# An antibody Fv against a Hymenobacter peptidase C39 domain

The surface covered by this antibody Fv was a patch of short strands, bordered by loops and helices, on a peptidase C39 domain-containing protein from Hymenobacter. All structures here were generated by a model, and all effects on binding were predicted from them, not measured.

Target: MNLVLQKPGSSNCGQCCVAMIAGLTRKQSCKKFGTKGVTTTKSVSRVLKKLGYQVNERLVSFRKESSLPDTCMLRLRFPKEVQRTGHWVVYHNGLIYCPSLGIYSYTELSTRDGVKCTSYLGFTAK

Starting Fv: VH: QVQLQQSGPELVRPGASVKISCKASGYTFTDFLMNWVKQRPGQGLEWIGWILPRNGKTKYNEKFKGKATLTVDKSSSTAFMQLSSLTSEDSAVYFCATRDQYGEYYWGQGTTVTVSS VL: DIVMTQAAFSNPVTLGTSASISCRSSKSLLFVDRNNMLYWYLQRPGQSPQLLIYRASNRASGVPDRFSGSGSGTDFALRISRVEAEDVGVYYCGQDLSGAMTFGTGTKLELK

In silico complex, binder last:
């Protein structure tokens, strides 16, 4: 899986996560979405299906890392004094691929105060 | 507290191989990347690569592909770097380095490798 | 590939005065949440590098508050207020944004 970074100041972390999953460029993924802006679970699911994935239509509440698929999209939240908006990252075999922060182990992310993984979007290749 | 203890100095012949170690303590060894960095005498720092102990995944600077091989022993919390086909250009101090849960880097004390006929 | 550029020497300073060391990257180091993936290290003679600043502006544990980092994007600075004798050495900037660690060539802090 190759890291795909978002442009500084952009809102396209969801497009970048899909690009990392499907092996696309950021521009190709934004084109698949029809927007460079904020994505939703619904728009992410629609684009992944078009790219040949079977996708759960609903987010699954996060419980623990051992319950995650080997690869999924994770939704992160932060305290509002850090950031009011959520953030999409890709979980892959114990690593977090963040369009904004780069690569960290999942354990590294989970040990930080105030960061929470709230849910994940599951998918499998057809 | 994070500590990285490296093996002692090595004096080796051209064409040989050497394997140096970095024993980690004070953190969960498997969860963080272990980096290796080269410094020739009087020169700057040059990144060689990293390994993630959890799954053995590596990344190398292209310059060091075929020269350096990174491995770990999870049971002893020890990272290793093997340098092959040694030449005088491989004479340097080699550091291991890791980043902790706050994004802070910690460095081993360095291992001097001297390649001499 | 990200190239990190530093001058080989700082402007000489008198003990107890301030110094500033510049670092420029060939690509922006800015990331989400206003973090720049930029690090500062001090290497004293015969020692391993010591982290001073992480992600451009965060002082590492145990580092005196006379060290501060600033800058964003491609231009960064390390400021040392009230320079002390133990601050003599080579200062490296480095980045880990690309999935690799790359370093500047180092700036030697000189005293008058």
């Amino acid at each position: 899986m190759n890291l795909v970074l978002q442009k500084p100041g952009s809102s396209n972390c969801g497009q970048c996560c899909v690009a990392m999953i499907a092996g696309l460029t950021r521009k190709q993924s934004c084109k698949k979405f029809g927007t460079k802006g904020v994505t939703t679970t619904k728009s992410v699911s629609r684009v992944l299906k078009k790219l040949g994935y079977q996708v759960n239509e609903r987010l699954v509440s996060f419980r623990k890392e051992s319950s995650l698929p080997d690869t999924c999209m994770l939704r992160l939240r932060f305290p509002k004094e850090v950031q009011r908006t959520g953030h999409w990252v890709v979980y892959h075999n114990g690593l977090i691929y963040c369009p904004s922060l780069g690569i960290y182990s999942y354990t590294e992310l989970s040990t930080r105060d105030g960061v929470k993984c709230t849910s994940y979007l599951g998918f499998t290749a057809k | 507290q994070v500590q990285l203890q490296q093996s002692g100095p090595e004096l080796v012949r051209p064409g040989a191989s050497v394997k140096i170690s970095c024993k980690a303590s004070g953190y969960t060894f498997t969860d963080f990347l272990m980096n290796w960095v080269k410094q020739r005498p009087g020169q700057g720092l040059e990144w060689i690569g990293w390994i993630l102990p959890r799954n053995g995944k590596t990344k190398y600077n292209e310059k060091f592909k075929g020269k350096a091989t990174l491995t770990v022993d999870k049971s002893s919390s020890t990272a290793f770097m093997q340098l092959s086909s040694l030449t005088s250009e491989d004479s340097a101090v080699y550091f291991c380095a890791t980043r902790d849960q706050y994004g802070e880097y910690y460095w081993g004390q360095g291992t001097t490798v001297t390649v001499s006929s | 590939d990200i190239v990190m550029t530093q001058a080989a020497f700082s402007n000489p300073v008198t003990l107890g005065t301030s110094a500033s060391i510049s670092c420029r990257s060939s690509k922006s180091l800015l990331f989400v949440d206003r973090n720049n993936m930029l690090y500062w290290y001090l290497q004293r003679p015969g020692q391993s590098p010591q982290l001073l600043i992480y992600r451009a502006s965060n002082r590492a544990s145990g580092v005196p508050d006379r060290f501060s980092g600033s800058g964003s994007g491609t231009d960064f600075a390390l400021r040392i207020s009230r320079v002390e004798a133990e601050d003599v050495g080579v200062y490296y900037c480095g980045q880990d944004l690309s999935g690799a660690m790359t370093f500047g060539t180092g700036t030697k802090l000189e005293l008058k």

HC and LC mark the antibody's heavy and light chains, each numbered sequentially rather than by an antibody scheme. Each round mutated the current lead, the best design up to that point, and was compared with it.

## The heavy and light chain loops

Round 1 put phenylalanine in place of both HC Arg54 (CDR-H2) and HC Tyr102 (CDR-H3). The starting Fv had no reliable placement on the target, so neither had assignable contacts. The variant ranked lower and was dropped. Its placement was also uncertain, leaving no structural explanation.

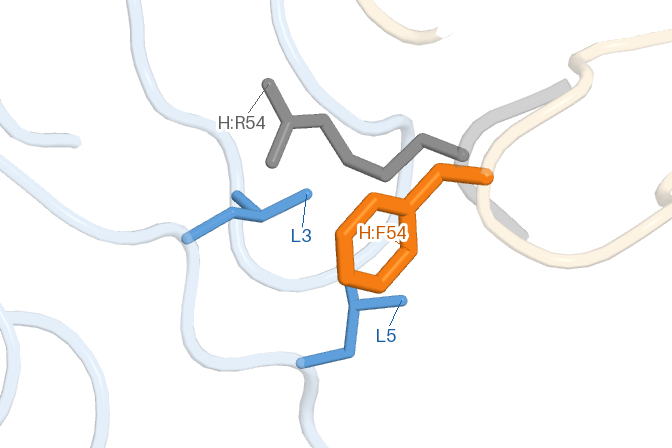
Phenylalanine (orange) in place of HC Arg54 (gray, overlaid from the earlier binder), with target Leu3 and Leu5 (blue). In every panel, a dashed line is a polar contact in that particular model; the text counts only contacts that most of the models share.

Round 2 tried tryptophan in place of HC Arg99 (CDR-H3), phenylalanine in place of LC Leu30 (CDR-L1) and aspartate in place of LC Arg55 (CDR-L2), again without known contacts. The set was predicted to be harmful. No dependable interface emerged to show why, and the starting Fv remained the current lead.

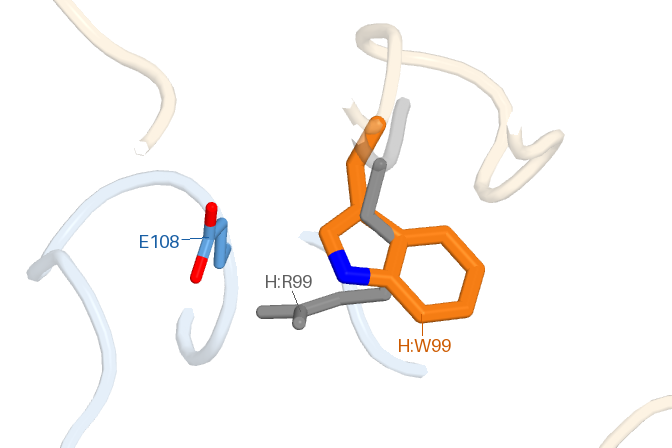
Tryptophan in place of HC Arg99, with the earlier binder overlaid and target Glu108 drawn.

Round 3 put asparagine in place of HC Asp31 (CDR-H1), threonine in place of LC Phe31 (CDR-L1) and leucine in place of LC Met101 (CDR-L3), none with an established partner. The variant was far more likely to bind, by the model, and became the current lead.

A defined interface appeared. HC Asn31 made a backbone hydrogen bond to target Ser105 and rested against Thr107, while LC Thr31 sat against target Ser100 and Leu101. LC Leu101 made no lasting contact. The smaller threonine may have let CDR-L1 settle, and removing the aspartate's charge may have eased the approach to target Glu108, but no mutation was tested alone.

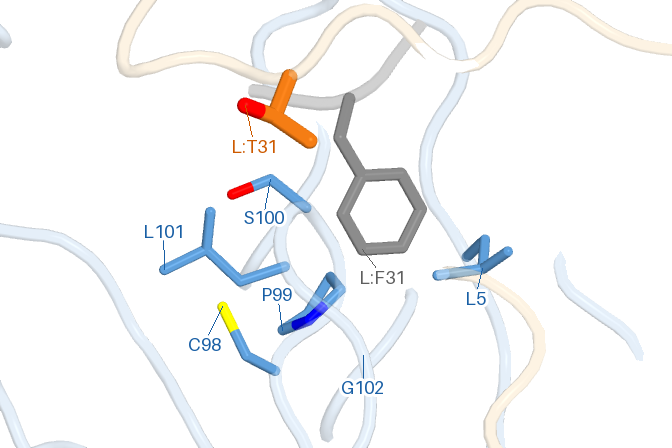
Threonine in place of LC Phe31, with target Leu5, Ser100 and Leu101.

## Around target Glu108 and the neighboring strand

Round 4 tried methionine in place of HC Phe32, which lay against target Glu108, and lysine in place of HC Arg99. That arginine formed a salt bridge with target Glu108, hydrogen-bonded to the Ile103 backbone and leaned on Tyr104. The pair was computed to be strongly unfavorable.

Lysine kept the salt bridge but lost both strand contacts, and methionine only grazed target Ser105 and Glu108. Elsewhere, LC Asp33 gained contact with target Leu101 and LC Arg55 paired with target Glu108, suggesting a shifted interface. Lysine's single amine probably could not span the partners reached by arginine's broad guanidinium group.

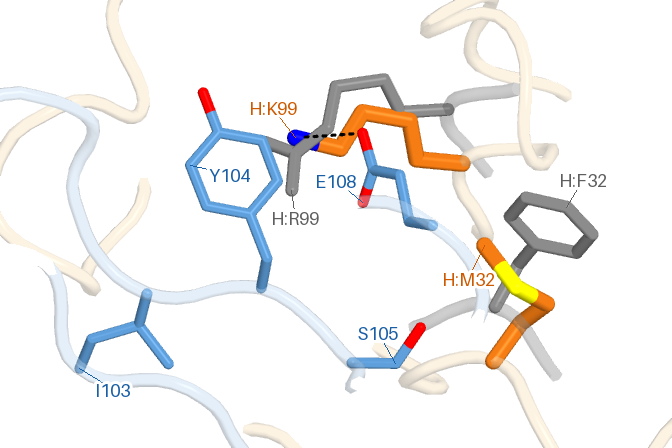
Lysine in place of HC Arg99 and methionine in place of HC Phe32, with target Ile103, Tyr104, Ser105 and Glu108.

Round 5 combined methionine in place of HC Phe32, beside target Glu108, with tyrosine in place of HC Leu33 and aspartate in place of LC Gly99. The leucine had brushed target Leu95, Ile103 and Ser105, and the glycine target Leu3 and Ile103. The variant ranked far lower. It could not be placed reliably, perhaps because added bulk and charge suited those largely nonpolar neighbors poorly.

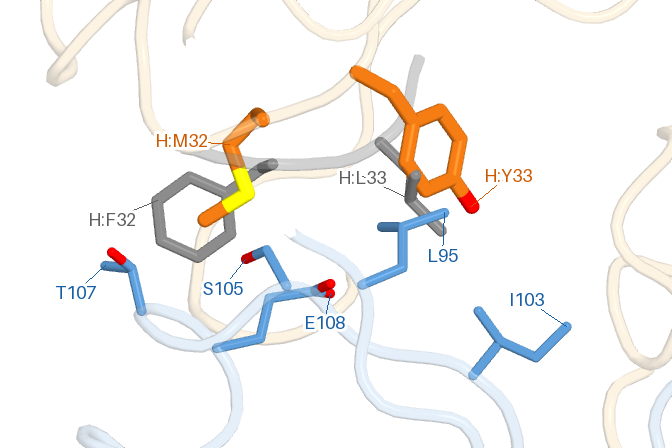
Tyrosine in place of HC Leu33 and methionine in place of HC Phe32, with target Leu95, Ile103 and Glu108.

Round 6 put aspartate in place of HC Asn31, histidine in place of HC Arg99 and phenylalanine in place of LC Thr31. The outgoing residues had engaged the target strand, Thr107, Glu108, Ser100 and Leu101. The combination was predicted to be very harmful. The defined interface vanished, which could reflect either the two reversions or the short, mostly neutral histidine.

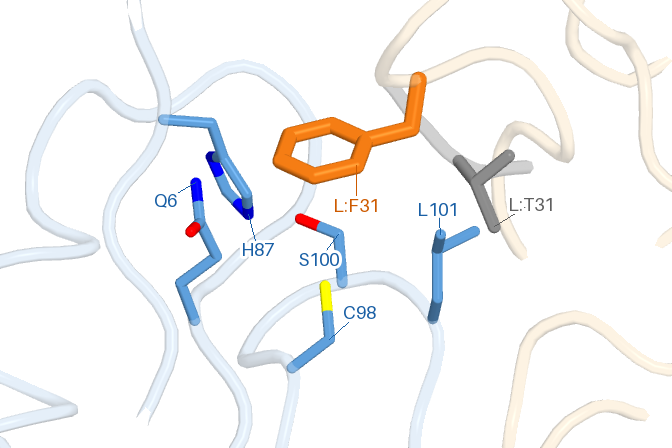
Phenylalanine in place of LC Thr31, with target Gln6, His87, Cys98, Ser100 and Leu101.

Round 7 paired methionine in place of HC Phe32, against target Glu108, with glutamine in place of LC Arg34, which had no persistent contact. This was computed to be favorable, and both mutations joined the current lead.

Methionine still lay against target Glu108, and glutamine found no steady partner, so the contacts did not explain the gain. Methionine was evidently acceptable here, which pointed suspicion at its companions in rounds 4 and 5.

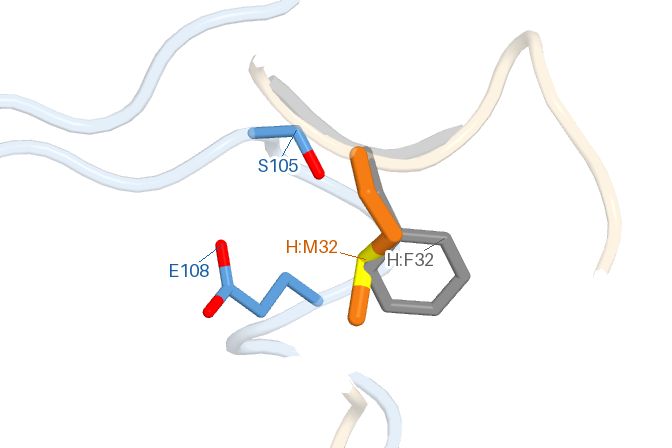
Methionine in place of HC Phe32, with target Ser105 and Glu108.

## From target Leu95 across to Arg112

Round 8 tried valine in place of HC Leu33, which skimmed target Leu95 and Ile103, and phenylalanine in place of HC Leu52, which covered target Gly94 and Leu95. The variant ranked lower. Valine retained only a light touch on target Leu95, while phenylalanine kept its predecessor's contacts and added target Ser105. The shorter valine may have loosened the packing, or the rigid ring may have fitted less well despite its reach.

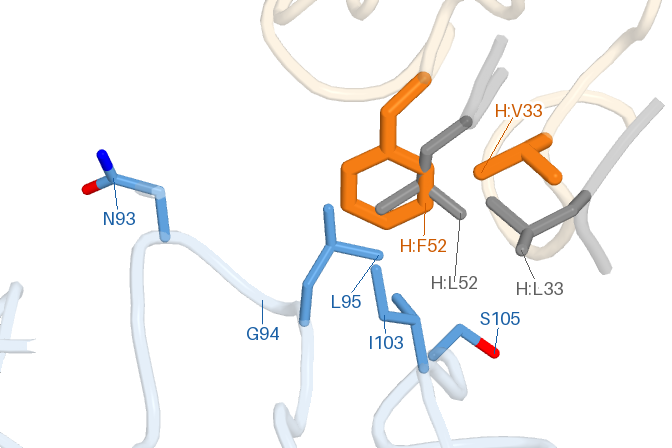
Phenylalanine in place of HC Leu52 and valine in place of HC Leu33, with target Gly94, Leu95, Ile103 and Ser105.

Round 9 put threonine in place of HC Arg99, glutamate in place of LC Thr31 and leucine in place of LC Gly99. The arginine had held target Ile103, Tyr104 and Glu108, the threonine had met target Ser100 and Leu101, and the glycine had grazed target Leu3 and Ile103. Binding was far less likely, by the model. No clear arrangement remained. Losing the arginine's reach and charge was a plausible cause, though either LC mutation could have contributed.

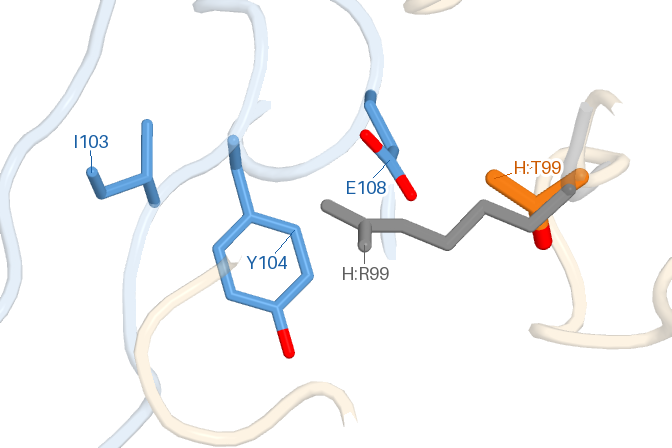
Threonine in place of HC Arg99, overlaid on the earlier complex, with target Ile103, Tyr104 and Glu108.

Round 10 introduced threonine in place of HC Met32, next to target Glu108, and asparagine in place of LC Asp33, which touched target Val82 and formed a salt bridge with Arg112. The pair was predicted to be very harmful, and the placement became uncertain. Asparagine preserves aspartate's size but not the charge that bridge needs, and the short, branched threonine may have packed poorly.

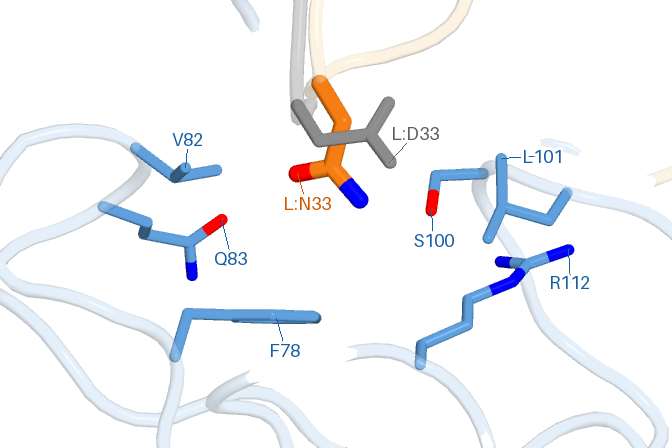
Asparagine in place of LC Asp33, with target Phe78, Val82 and Arg112.

Round 11 tested valine in place of HC Trp50, threonine in place of LC Ser28 and serine in place of LC Arg55. The tryptophan had covered target Leu95 and Ile103, the serine had met target Pro8, and the arginine had sat near the like-charged target Arg112. The variant ranked far lower and had no trustworthy placement. Removing the broad indole from a hydrophobic patch may have outweighed any relief from repulsion.

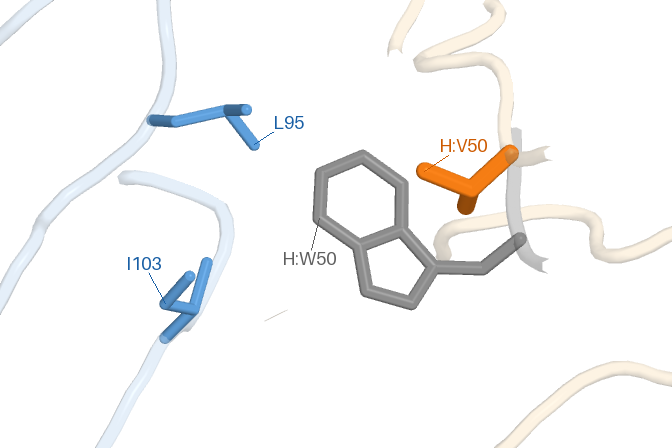
Valine in place of HC Trp50, with target Leu95 and Ile103.

Round 12 put isoleucine in place of HC Arg99, the partner of target Ile103, Tyr104 and Glu108, and glutamate in place of LC Arg55, near target Arg112. This was computed to be strongly unfavorable. Without a settled complex, no new charge pair could be confirmed. Isoleucine's side chain can form neither a salt bridge nor a hydrogen bond, which likely mattered.

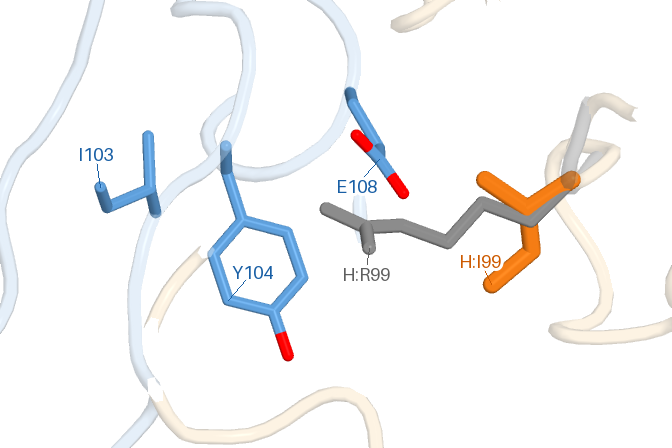
Isoleucine in place of HC Arg99, overlaid on the earlier complex, with target Ile103, Tyr104 and Glu108.

## The target's N-terminal loop and the heavy chain flank

Round 13 tried glycine in place of HC Asp100, which lightly touched target Glu108, and asparagine in place of LC Ser98, which brushed target Leu3 and Leu5. The variant was much less likely to bind, by the model, and lost its defined placement. Such faint contacts did not explain that, although glycine might have loosened CDR-H3 beside HC Arg99.

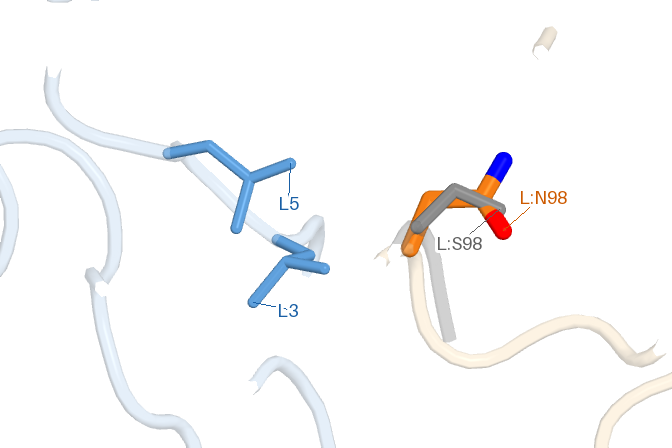
Asparagine in place of LC Ser98, with target Leu3 and Leu5.

Round 14 put asparagine in place of HC Arg54, salt-bridged to target Glu65, and methionine in place of LC Leu97, nestled against target Leu5 and Leu101. The mutations were predicted to be very harmful. No reliable interface remained, possibly because a charge pair was gone or because flexible methionine fitted the leucine cluster less snugly.

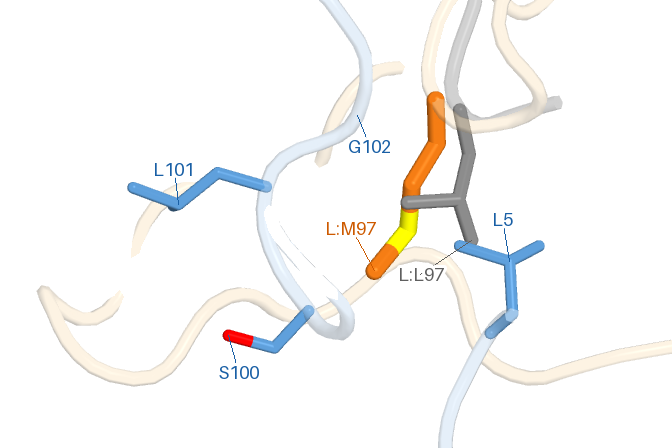
Methionine in place of LC Leu97, with target Leu5 and Leu101.

Round 15 introduced phenylalanine in place of both HC Met32, against target Glu108, and HC Leu33, just reaching target Leu95 and Ile103. The design ranked far lower, with its position unresolved. Phenylalanine at HC position 32 had supported a defined interface after round 3, so crowding at position 33 seemed the likelier problem, echoing the tyrosine in round 5.

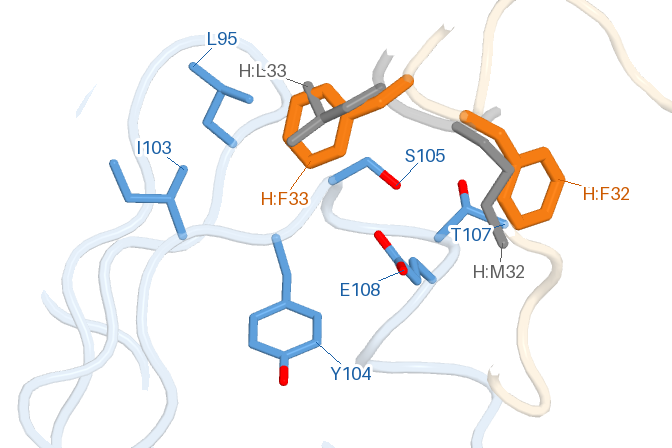
Phenylalanine in place of HC Leu33 and HC Met32, with target Leu95, Ile103 and Glu108.

Round 16 tested phenylalanine in place of HC Trp50, tyrosine in place of HC Arg54 and tryptophan in place of LC Val32. The HC pair had engaged target Leu95, Ile103 and Glu65, while the valine had touched target Phe78 and Ser100, with a backbone hydrogen bond to the latter. The set was computed to be strongly unfavorable, and no convincing complex formed. Reduced hydrophobic cover, a missing salt bridge or an oversized CDR-L1 residue could each have been responsible.

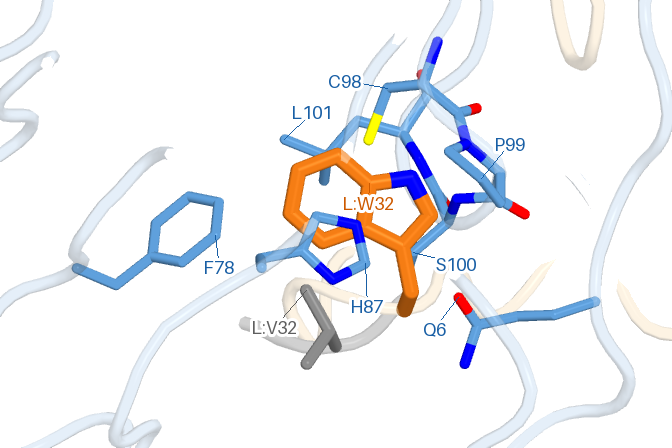
Tryptophan in place of LC Val32, overlaid on the earlier complex, with target Phe78, His87 and Ser100.

Round 17 put serine in place of HC Asn55, which hydrogen-bonded to the backbone of target Asn93, and threonine in place of LC Ser98, in glancing contact with target Leu3 and Leu5. The variant ranked far lower.

Serine kept the hydrogen bond, and threonine pressed against target Leu3. However, HC Arg99 no longer leaned on target Tyr104, and LC Val32 lost its contact with target Phe78 and its hydrogen bond to Ser100. These conservative mutations may have nudged the whole Fv out of register.

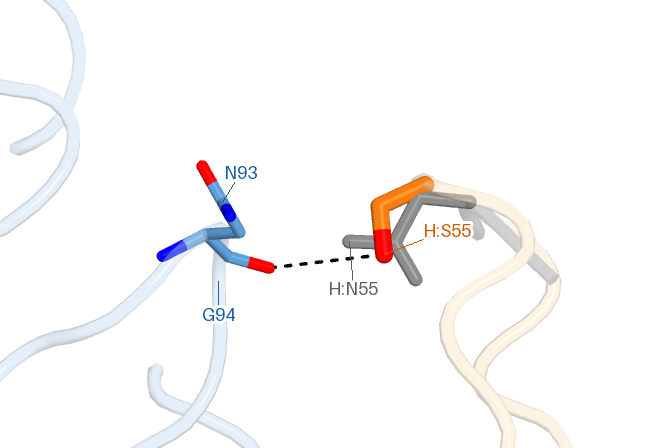
Serine in place of HC Asn55, with target Asn93 and Gly94.

## The whole interface

The best design was the current lead from round 7, carrying HC Asn31 and Met32 with LC Thr31, Gln34 and Leu101. It ranked far higher than the start and had a confidently predicted interface.

Final Fv: VH: QVQLQQSGPELVRPGASVKISCKASGYTFTNMLMNWVKQRPGQGLEWIGWILPRNGKTKYNEKFKGKATLTVDKSSSTAFMQLSSLTSEDSAVYFCATRDQYGEYYWGQGTTVTVSS VL: DIVMTQAAFSNPVTLGTSASISCRSSKSLLTVDQNNMLYWYLQRPGQSPQLLIYRASNRASGVPDRFSGSGSGTDFALRISRVEAEDVGVYYCGQDLSGALTFGTGTKLELK

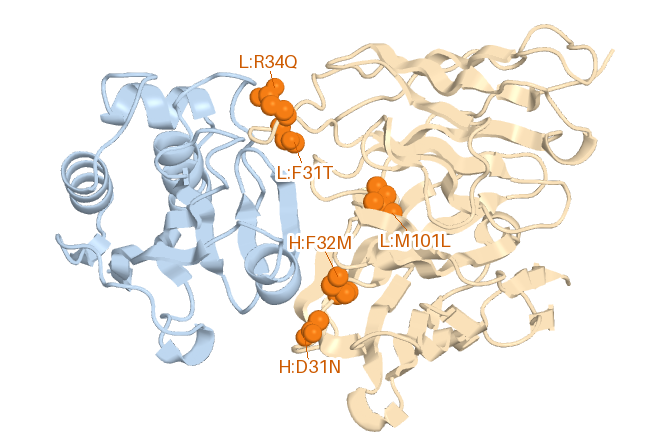
The final complex, with the target pale blue, the binder pale orange and side chains that differ from the start as orange spheres.

Because mutations always came in groups, the preferences at single positions remained inferences. On the heavy chain, the predictions favored HC Arg99, joining target Ile103, Tyr104 and Glu108, and hydrophobic cover over target Leu95 from the large HC Trp50 and aliphatic HC Leu52. Around these, they favored neutral HC Asn31 at target Ser105, a long nonpolar HC Met32 at target Glu108, and hydrogen-bonding HC Asn55 at target Asn93.

On the light chain, they favored compact LC Thr31 and Val32 against the target's Ser100 loop, with branched, hydrophobic LC Leu97 against target Leu5 and Leu101. Complementary charges completed the interface: HC Arg54 for target Glu65, and LC Asp33 for target Arg112.

The predictions disfavored designs that replaced HC Arg99, even with lysine, neutralized those salt bridges, shrank HC Trp50, enlarged LC Gly99, or put aromatic bulk at HC position 33 or LC positions 31 and 32.